# Recognition of an octopus interleukin 17-like protein

A phenylalanine in a loop of the interleukin 17-like protein from Octopus bimaculoides was the landmark of this site. Side chains from two helices of an 81-residue minibinder, and from the loop between them, gathered around its ring. All structures here were generated by a model, and all effects on binding were predicted from them rather than measured.

Target sequence: MSTAEIAPAGSDQQELTEGDKTCPTSSVSTDIIRERSTCPWYLKITHNSTYFPPSLTEVVCRCTDCLDSDSNHQCVMVYTAMTVLKRTATCVDGLYVYKPSVIHVATACVCARKIDVIPGGDDDEYES

Starting binder: QMSFADQLIRILQEQAPRMRFAGMSADEVVGIFRQWAKHQMRLYRAQRGDDDDDDDDDDDARFEAGFEDFRRRYERELKRQ

Predicted complex (target, then binder):
Amino acid sequence: MSTAEIAPAGSDQQELTEGDKTCPTSSVSTDIIRERSTCPWYLKITHNSTYFPPSLTEVVCRCTDCLDSDSNHQCVMVYTAMTVLKRTATCVDGLYVYKPSVIHVATACVCARKIDVIPGGDDDEYES
Amino acid sequence: QMSFADQLIRILQEQAPRMRFAGMSADEVVGIFRQWAKHQMRLYRAQRGDDDDDDDDDDDARFEAGFEDFRRRYERELKRQ
């Protein structure tokens, strides 16, 4: 099993997208929620066979500014901490051993009021 | 015809037995599987453009029943190892 100790490589990783990536000029009346939102989004799907889940789906905001809103609002991605299983190089009884790894997954794109700007990076709040 | 919830359960049934885990309880592993499946279901619903709450309620019930069956079988298998 020594060859199974090779660290997972990015060569197994693929990235696909689902949905229109461009920011429209105004909100759209449709029954598809990701398109109807004032912060519309598309999906980014990453495939990596060394992870479980091997397919991870994330939200990506299409716009920086909220549609049909004033300049005090912006589209922001909301990140949630999720535990994935990452394949290690170790095998036991012919099966790879997996270890937990916490990643931050973009699970929503929302319209939020802009944060008051404070010079020097006092805006260090990290949501998950 | 297989529902999306059934497809997620089938993926777990196929993939979970092919993995070993370091430093994790059965409850922790099962929790990771549940979190993944619920994330997938939520995104699937937002993508479909289907606002029928009755269909979503049926999918939730189907998922919970299928996941509970998977969990019981999987935990038995872990104990046999």

That phenylalanine was target F52. Nearby, the binder's connecting loop paired its backbone with target Y96 and Y98, while helix 2 crossed the target's strands. Each mutant was made from the running best, initially the starting binder, and compared with it. Residues belong to the binder unless identified as the target's.

## Helix 2 and the connecting loop

The first mutant combined Q35Y and H39M in helix 2. Q35 had grazed target A81–T83, while H39 lay against target M82 and hydrogen-bonded to the backbone of target T57. The predicted loss was large. The binder could not be placed reliably, leaving no contacts to interpret.

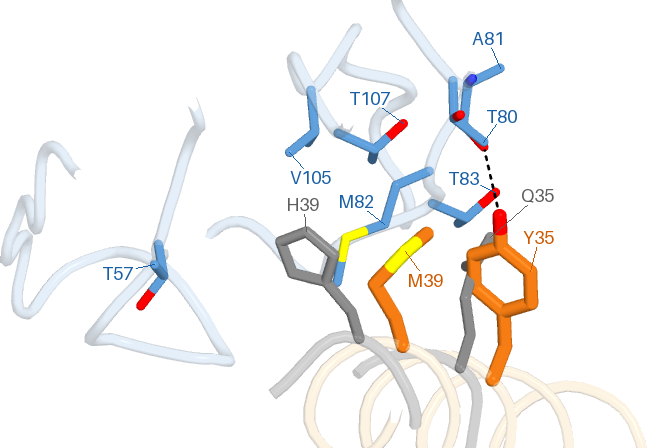
Q35Y and H39M near target T57, M82 and T83, with old side chains gray, new ones orange and target residues blue. Dashes in these pictures mark polar contacts in a single prediction; only those that persist from model to model count as bonds in the text.

R20N replaced a loop arginine that formed a salt bridge with target D93, and I32F enlarged a helix 2 residue resting on target T83 and L85. Predicted affinity was far lower. No dependable complex emerged; lost charge pairing or crowding by the ring could have contributed.

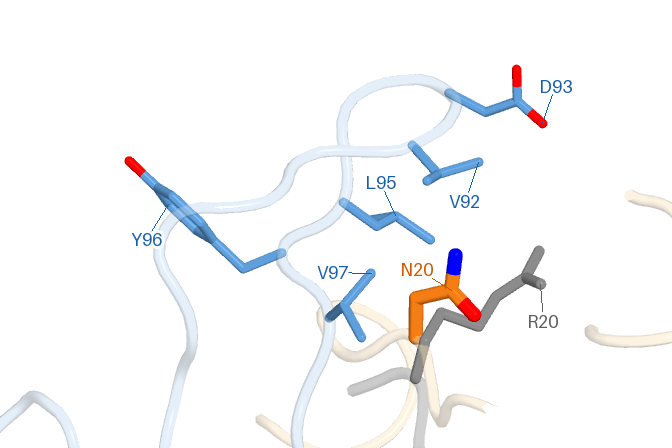
R20N beside target D93, L95 and V97.

R20M, with Q35L, also neutralized the partner of target D93, while making the light contact near target M82 nonpolar. The pair was predicted to weaken binding greatly. The binder's position was again uncertain, and neither change could be singled out.

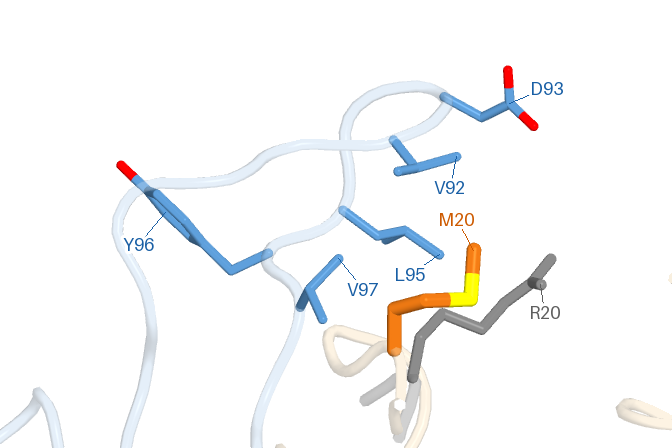
R20M near target V92, D93 and V97.

L12N in helix 1 and L43Q in helix 2 put amides where leucines had met target F52 and T57, respectively. This was expected to hurt. Both contacts survived, and Q43 hydrogen-bonded to the backbone of target T107, but stripping water from the amides may have cost more than new bonds repaid.

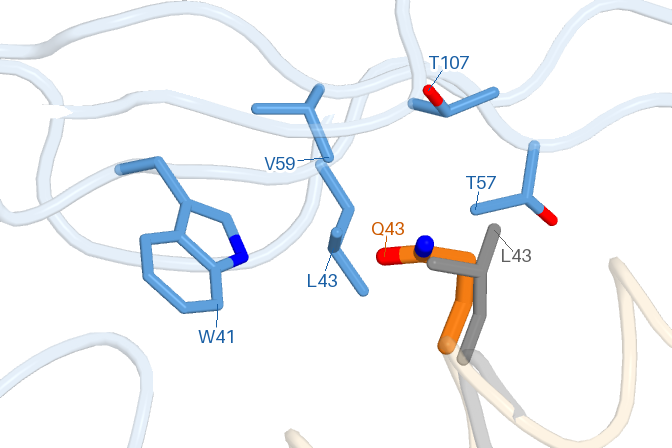
L43Q among target T57, V59 and T107.

In the loop, R18E reversed a charge that skimmed target L95, and R20G removed the side chain lying against target D93, L95 and V97. A large predicted loss followed. The model found no convincing arrangement, perhaps because glycine loosened the backbone pairing or added negative charge disfavored the acidic target.

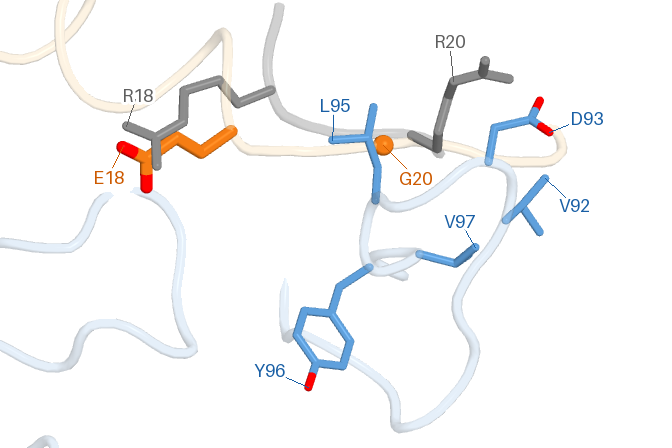
R18E and R20G near target D93, L95 and V97.

A22M lengthened a loop residue whose backbone bonded to target Y98, while I32S shortened the one covering target T83 and L85. Predicted affinity fell sharply. No trustworthy placement remained, though a small, polar serine would plausibly cover target L85 poorly.

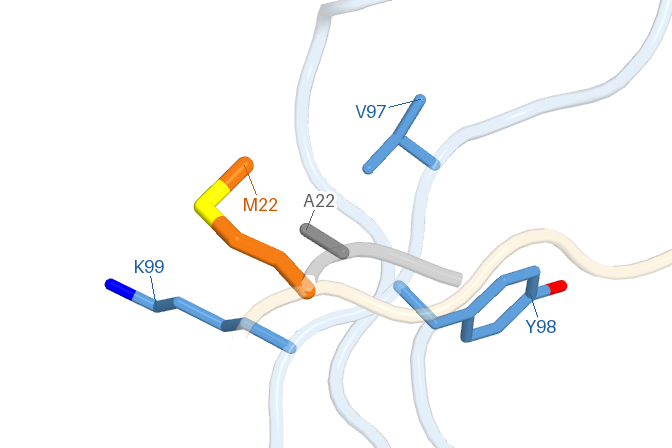
A22M beside target V97, Y98 and K99.

I32L shifted the branch of that same isoleucine, and Q35S trimmed the glutamine brushing target A81–T83. The result was a predicted loss. L32 kept its partners, but S35 had none and F21 slipped off target Y98, suggesting that shape mattered here as well as hydrophobicity.

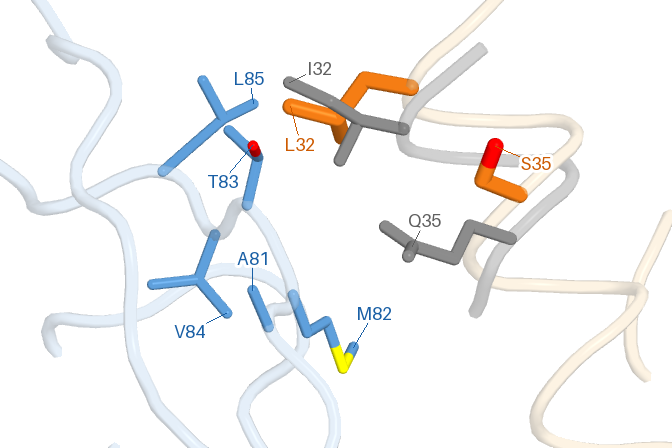
I32L and Q35S over target A81–L85.

## The far end of helix 2

F33L reduced a side chain touching target F52, while Q47F replaced a glutamine resting on target L43. The pair brought a predicted gain and was carried forward as the running best. L33 touched target F52 and P53. F47 nestled among target E18, G19, R34, W41 and L43, its backbone hydrogen-bonding to target R34. The ring probably buried more surface, although leucine's fit could also have explained the gain.

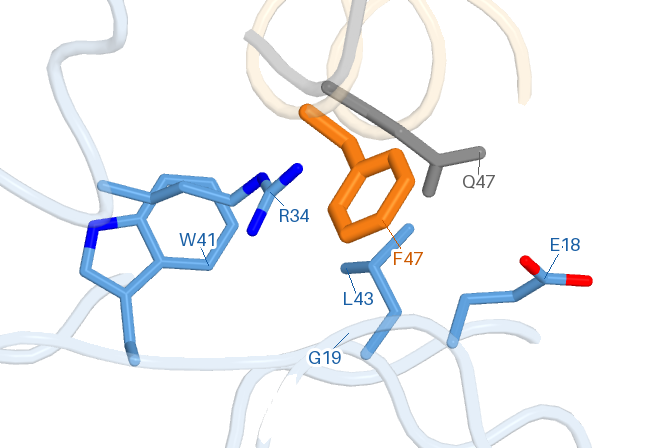
Q47F among target E18, G19, R34, W41 and L43.

L43I reshaped the leucine on target T57, E58, V59 and T107, and A46L enlarged the alanine against target W41. Predicted affinity was about the same, and neither change was kept. I43 met target L43, T57 and T107, while L46 stayed on target W41, apparently exchanging one adequate nonpolar fit for another.

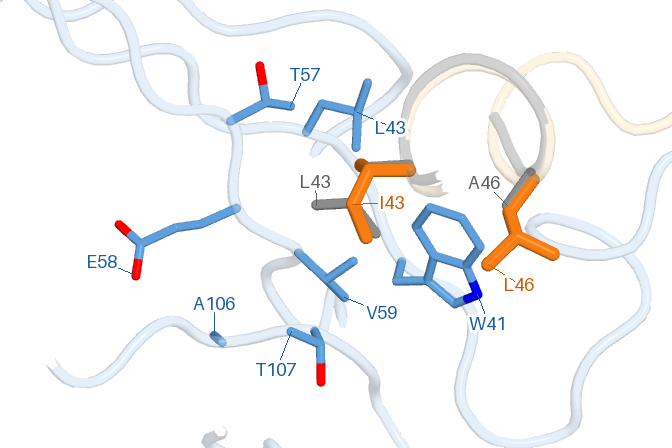
L43I and A46L near target W41, L43, T57 and T107.

F47K removed the ring from its niche beside target W41, and D50S altered a residue just past helix 2 that grazed target D31. Predicted binding hardly moved, so the running best stood. S50 remained peripheral, while K47 formed a salt bridge with target E18 that may have offset the lost packing.

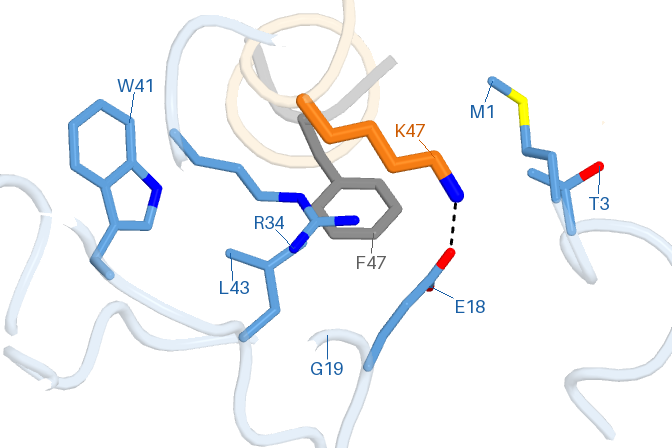
F47K near target E18, R34 and W41.

## Around target F52 and the neighboring strand

I11W enlarged a helix 1 residue at the fringe of target F52. Its partner, Q40A, removed a helix 2 amide that lay on target L56 and hydrogen-bonded to the backbone and side chain of target T57. Together they were predicted to weaken binding. W11 spread over target F52, P53 and P54, but A40 lost touch, and the added aromatic surface apparently did not compensate.

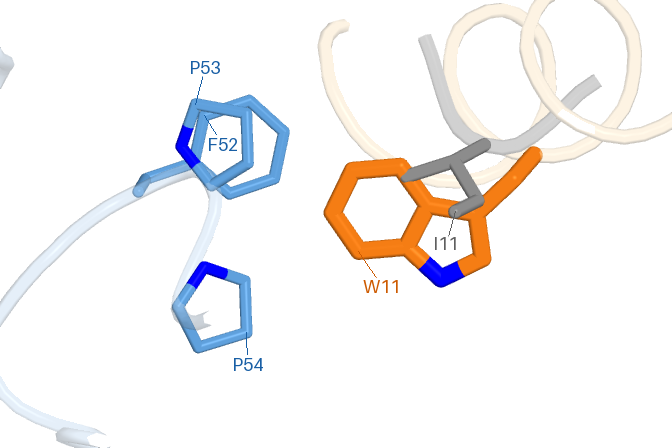
I11W beside target F52, P53 and P54.

L12R and Q40E introduced charges where leucine had touched target F52 and glutamine had bonded to target T57. Predicted affinity was lower. E40 still hydrogen-bonded there, whereas R12 made no lasting contact. Lost nonpolar cover or a partly buried carboxylate could have been responsible.

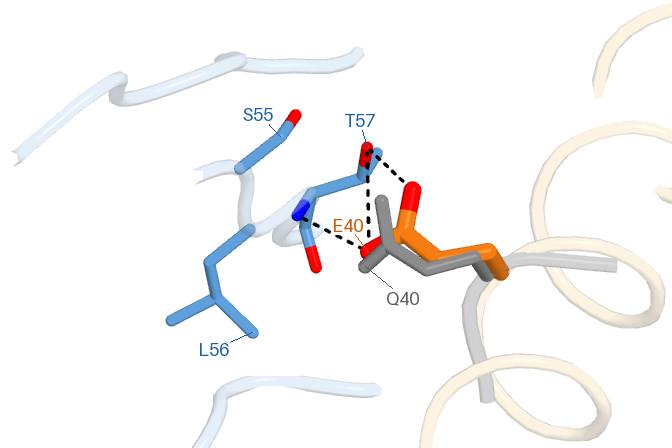
Q40E beside target S55, L56 and T57.

R18D and L33E placed acids at the glancing contact with target L95 and the close contact with target F52 and P53. They were expected to hurt badly. The binder shifted: D18 hydrogen-bonded to target Y98, but R20, F21 and M24 lost their packing against target V97, Y98 and P100, respectively. E33 remained against target F52, probably a poor environment for a carboxylate.

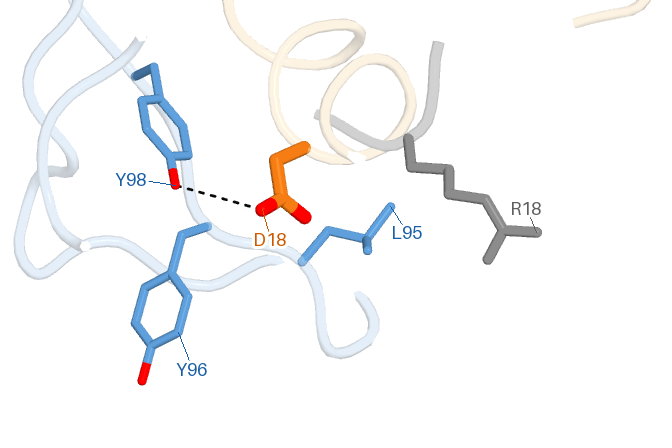
R18D near target L95, Y96 and Y98, with the old binder overlaid on the new pose.

A16P put proline at a helix 1 contact with target F52, while H39V replaced the histidine that bonded to target T57 and touched target M82 and V105. The pair was predicted to be roughly neutral and was set aside. P16 lost contact, and V39 retained only target M82. The histidine's hydrogen bond thus seemed dispensable, perhaps because W36 and Q40 gained packing nearby.

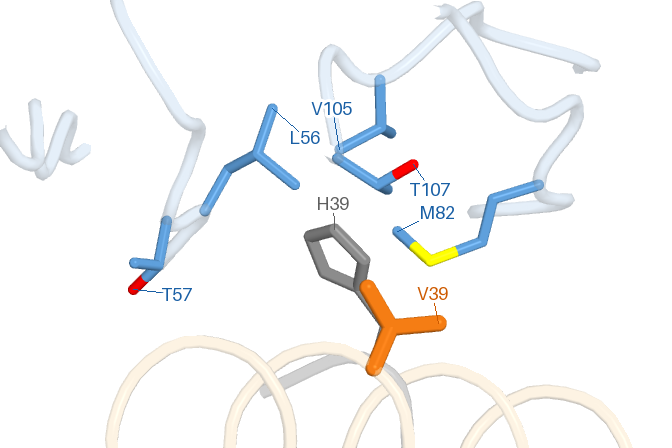
H39V among target T57, M82 and V105.

A22Y added a ring where the loop backbone paired with target Y98, and Q40L replaced the amide bonded to target T57. A predicted loss resulted. Y22 kept the pairing and reached target V97 and K99, but L40 only brushed target T57, and W36 lost a hydrogen bond to the backbone of target S55. Poorer polar matching along this strand was a plausible cause.

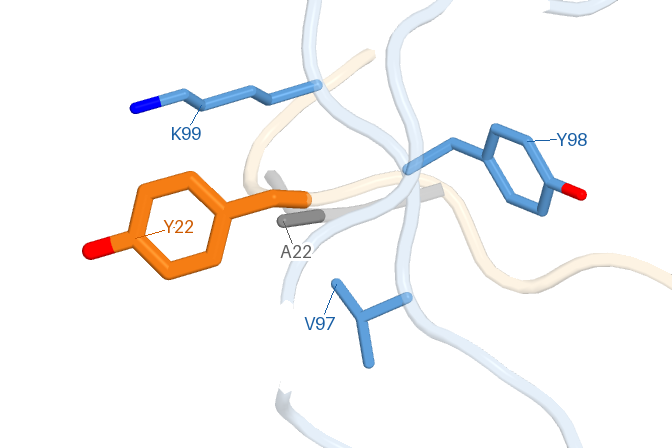
A22Y beside target V97, Y98 and K99.

H39F and L43R changed the histidine over target M82 and the leucine spanning target T57–V59 and T107. Predicted affinity dropped steeply. F39 touched target M82, V105 and T107, while R43 bonded to the backbone of target T107 but left target E58 and V59. As with Q43, a polar group may have been costly at this position, though the ring's share was unresolved.

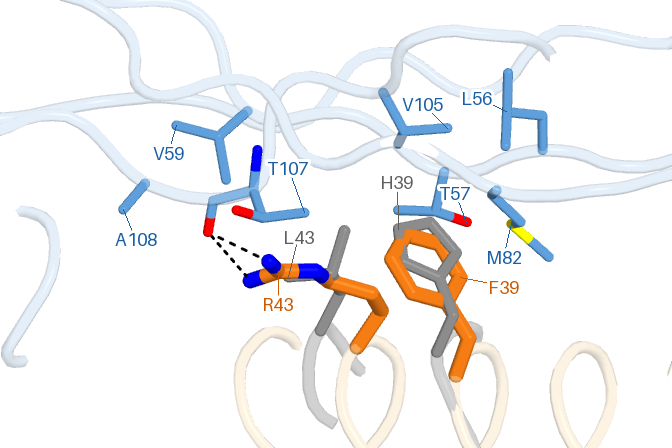
H39F and L43R near target T57, M82, V105 and T107.

## The loops flanking helix 2

R20F replaced an arginine that by then touched target L95 and V97 without its salt bridge, and D51T altered a marginal contact with target D31. Predicted affinity was essentially unchanged, and the pair was not retained. T51 made no stable contact, while F20 lay on target V92 and V97 and preserved the backbone bond to target Y98. Positive charge therefore seemed optional in this background, cautioning against blaming the earlier losses on R20 alone.

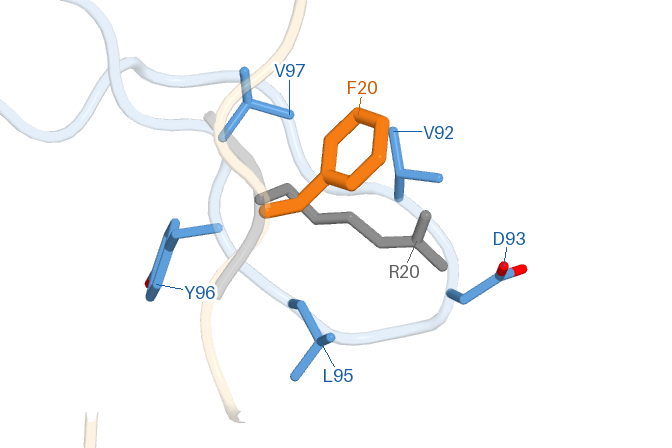
R20F near target V92, D93 and V97.

Q40S shortened the hydrogen-bonding partner of target T57, while D50H replaced an aspartate skirting target D31. Neither gain nor loss was predicted, leaving the running best in place. S40 scarcely reached target T57, but H50 settled against target D31 and I32. Either that contact compensated, or the glutamine mattered less than the other mutants suggested.

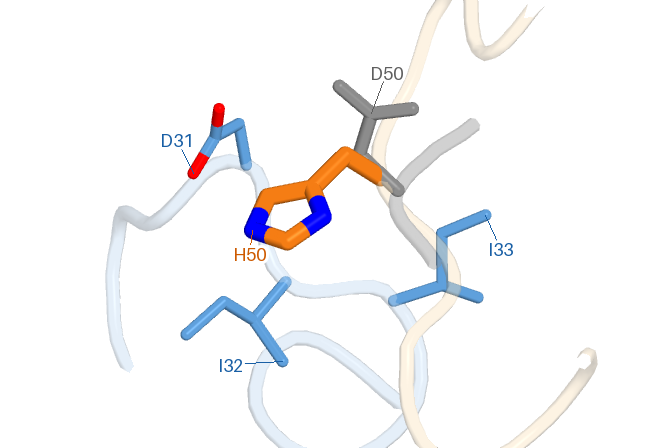
D50H beside target D31, I32 and I33.

M19H replaced a loop methionine touching target F52 and Y98, and A22E added an acid where the backbone bonded to target Y98. The pair was predicted to strengthen binding and became the running best. H19 kept both partners, F21 gained target F52, and E22 traded the backbone bond for packing on target V97. A better-knit aromatic cluster was one possible reason, though neither change was tested alone.

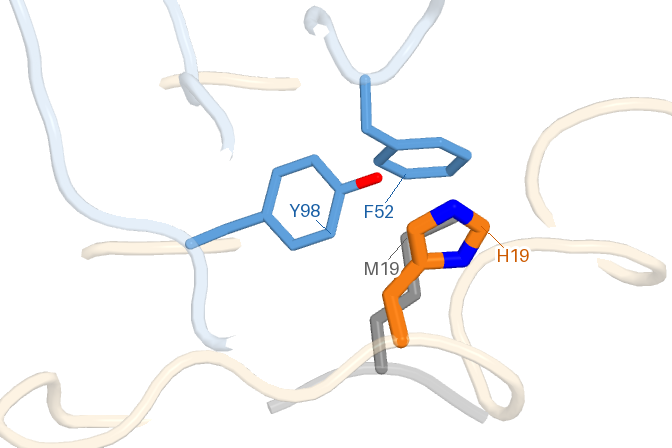
M19H beside target F52 and Y98.

## The whole interface

The overall best design carried M19H, A22E, F33L and Q47F, and its predicted affinity was far higher than the starting binder's, with a confidently modelled interface.

Final binder: QMSFADQLIRILQEQAPRHRFEGMSADEVVGILRQWAKHQMRLYRAFRGDDDDDDDDDDDARFEAGFEDFRRRYERELKRQ

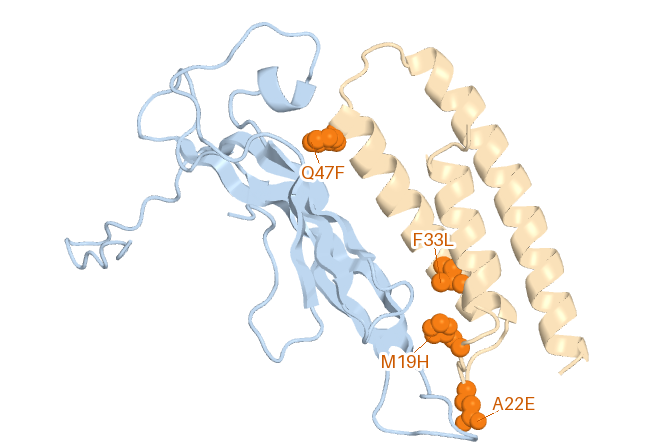
The final complex, with the target pale blue, the binder pale orange and side chains differing from the start as orange spheres.

The predictions favored a largely nonpolar and aromatic collar around target F52, P53 and Y98, supplied by L12, H19, F21, L33 and W36. Beside it, M24 and I32 covered target L85, and position 20 paired its backbone with target Y98, accepting arginine or phenylalanine.

Along helix 2, they favored histidine or valine at 39, a hydrogen-bonding glutamine at 40 (with serine tolerated alongside D50H), and leucine or isoleucine at 43. Position 47 could offer either a ring to target W41 or a positive charge to target E18.

Because changes came in pairs, the warnings remained inferences: avoid polar or charged replacements at 12, 33 and 43, acids at 18, and departures from I32 and Q35. Extra hydrogen bonds or larger rings did not reliably raise predicted affinity when existing contacts were given up.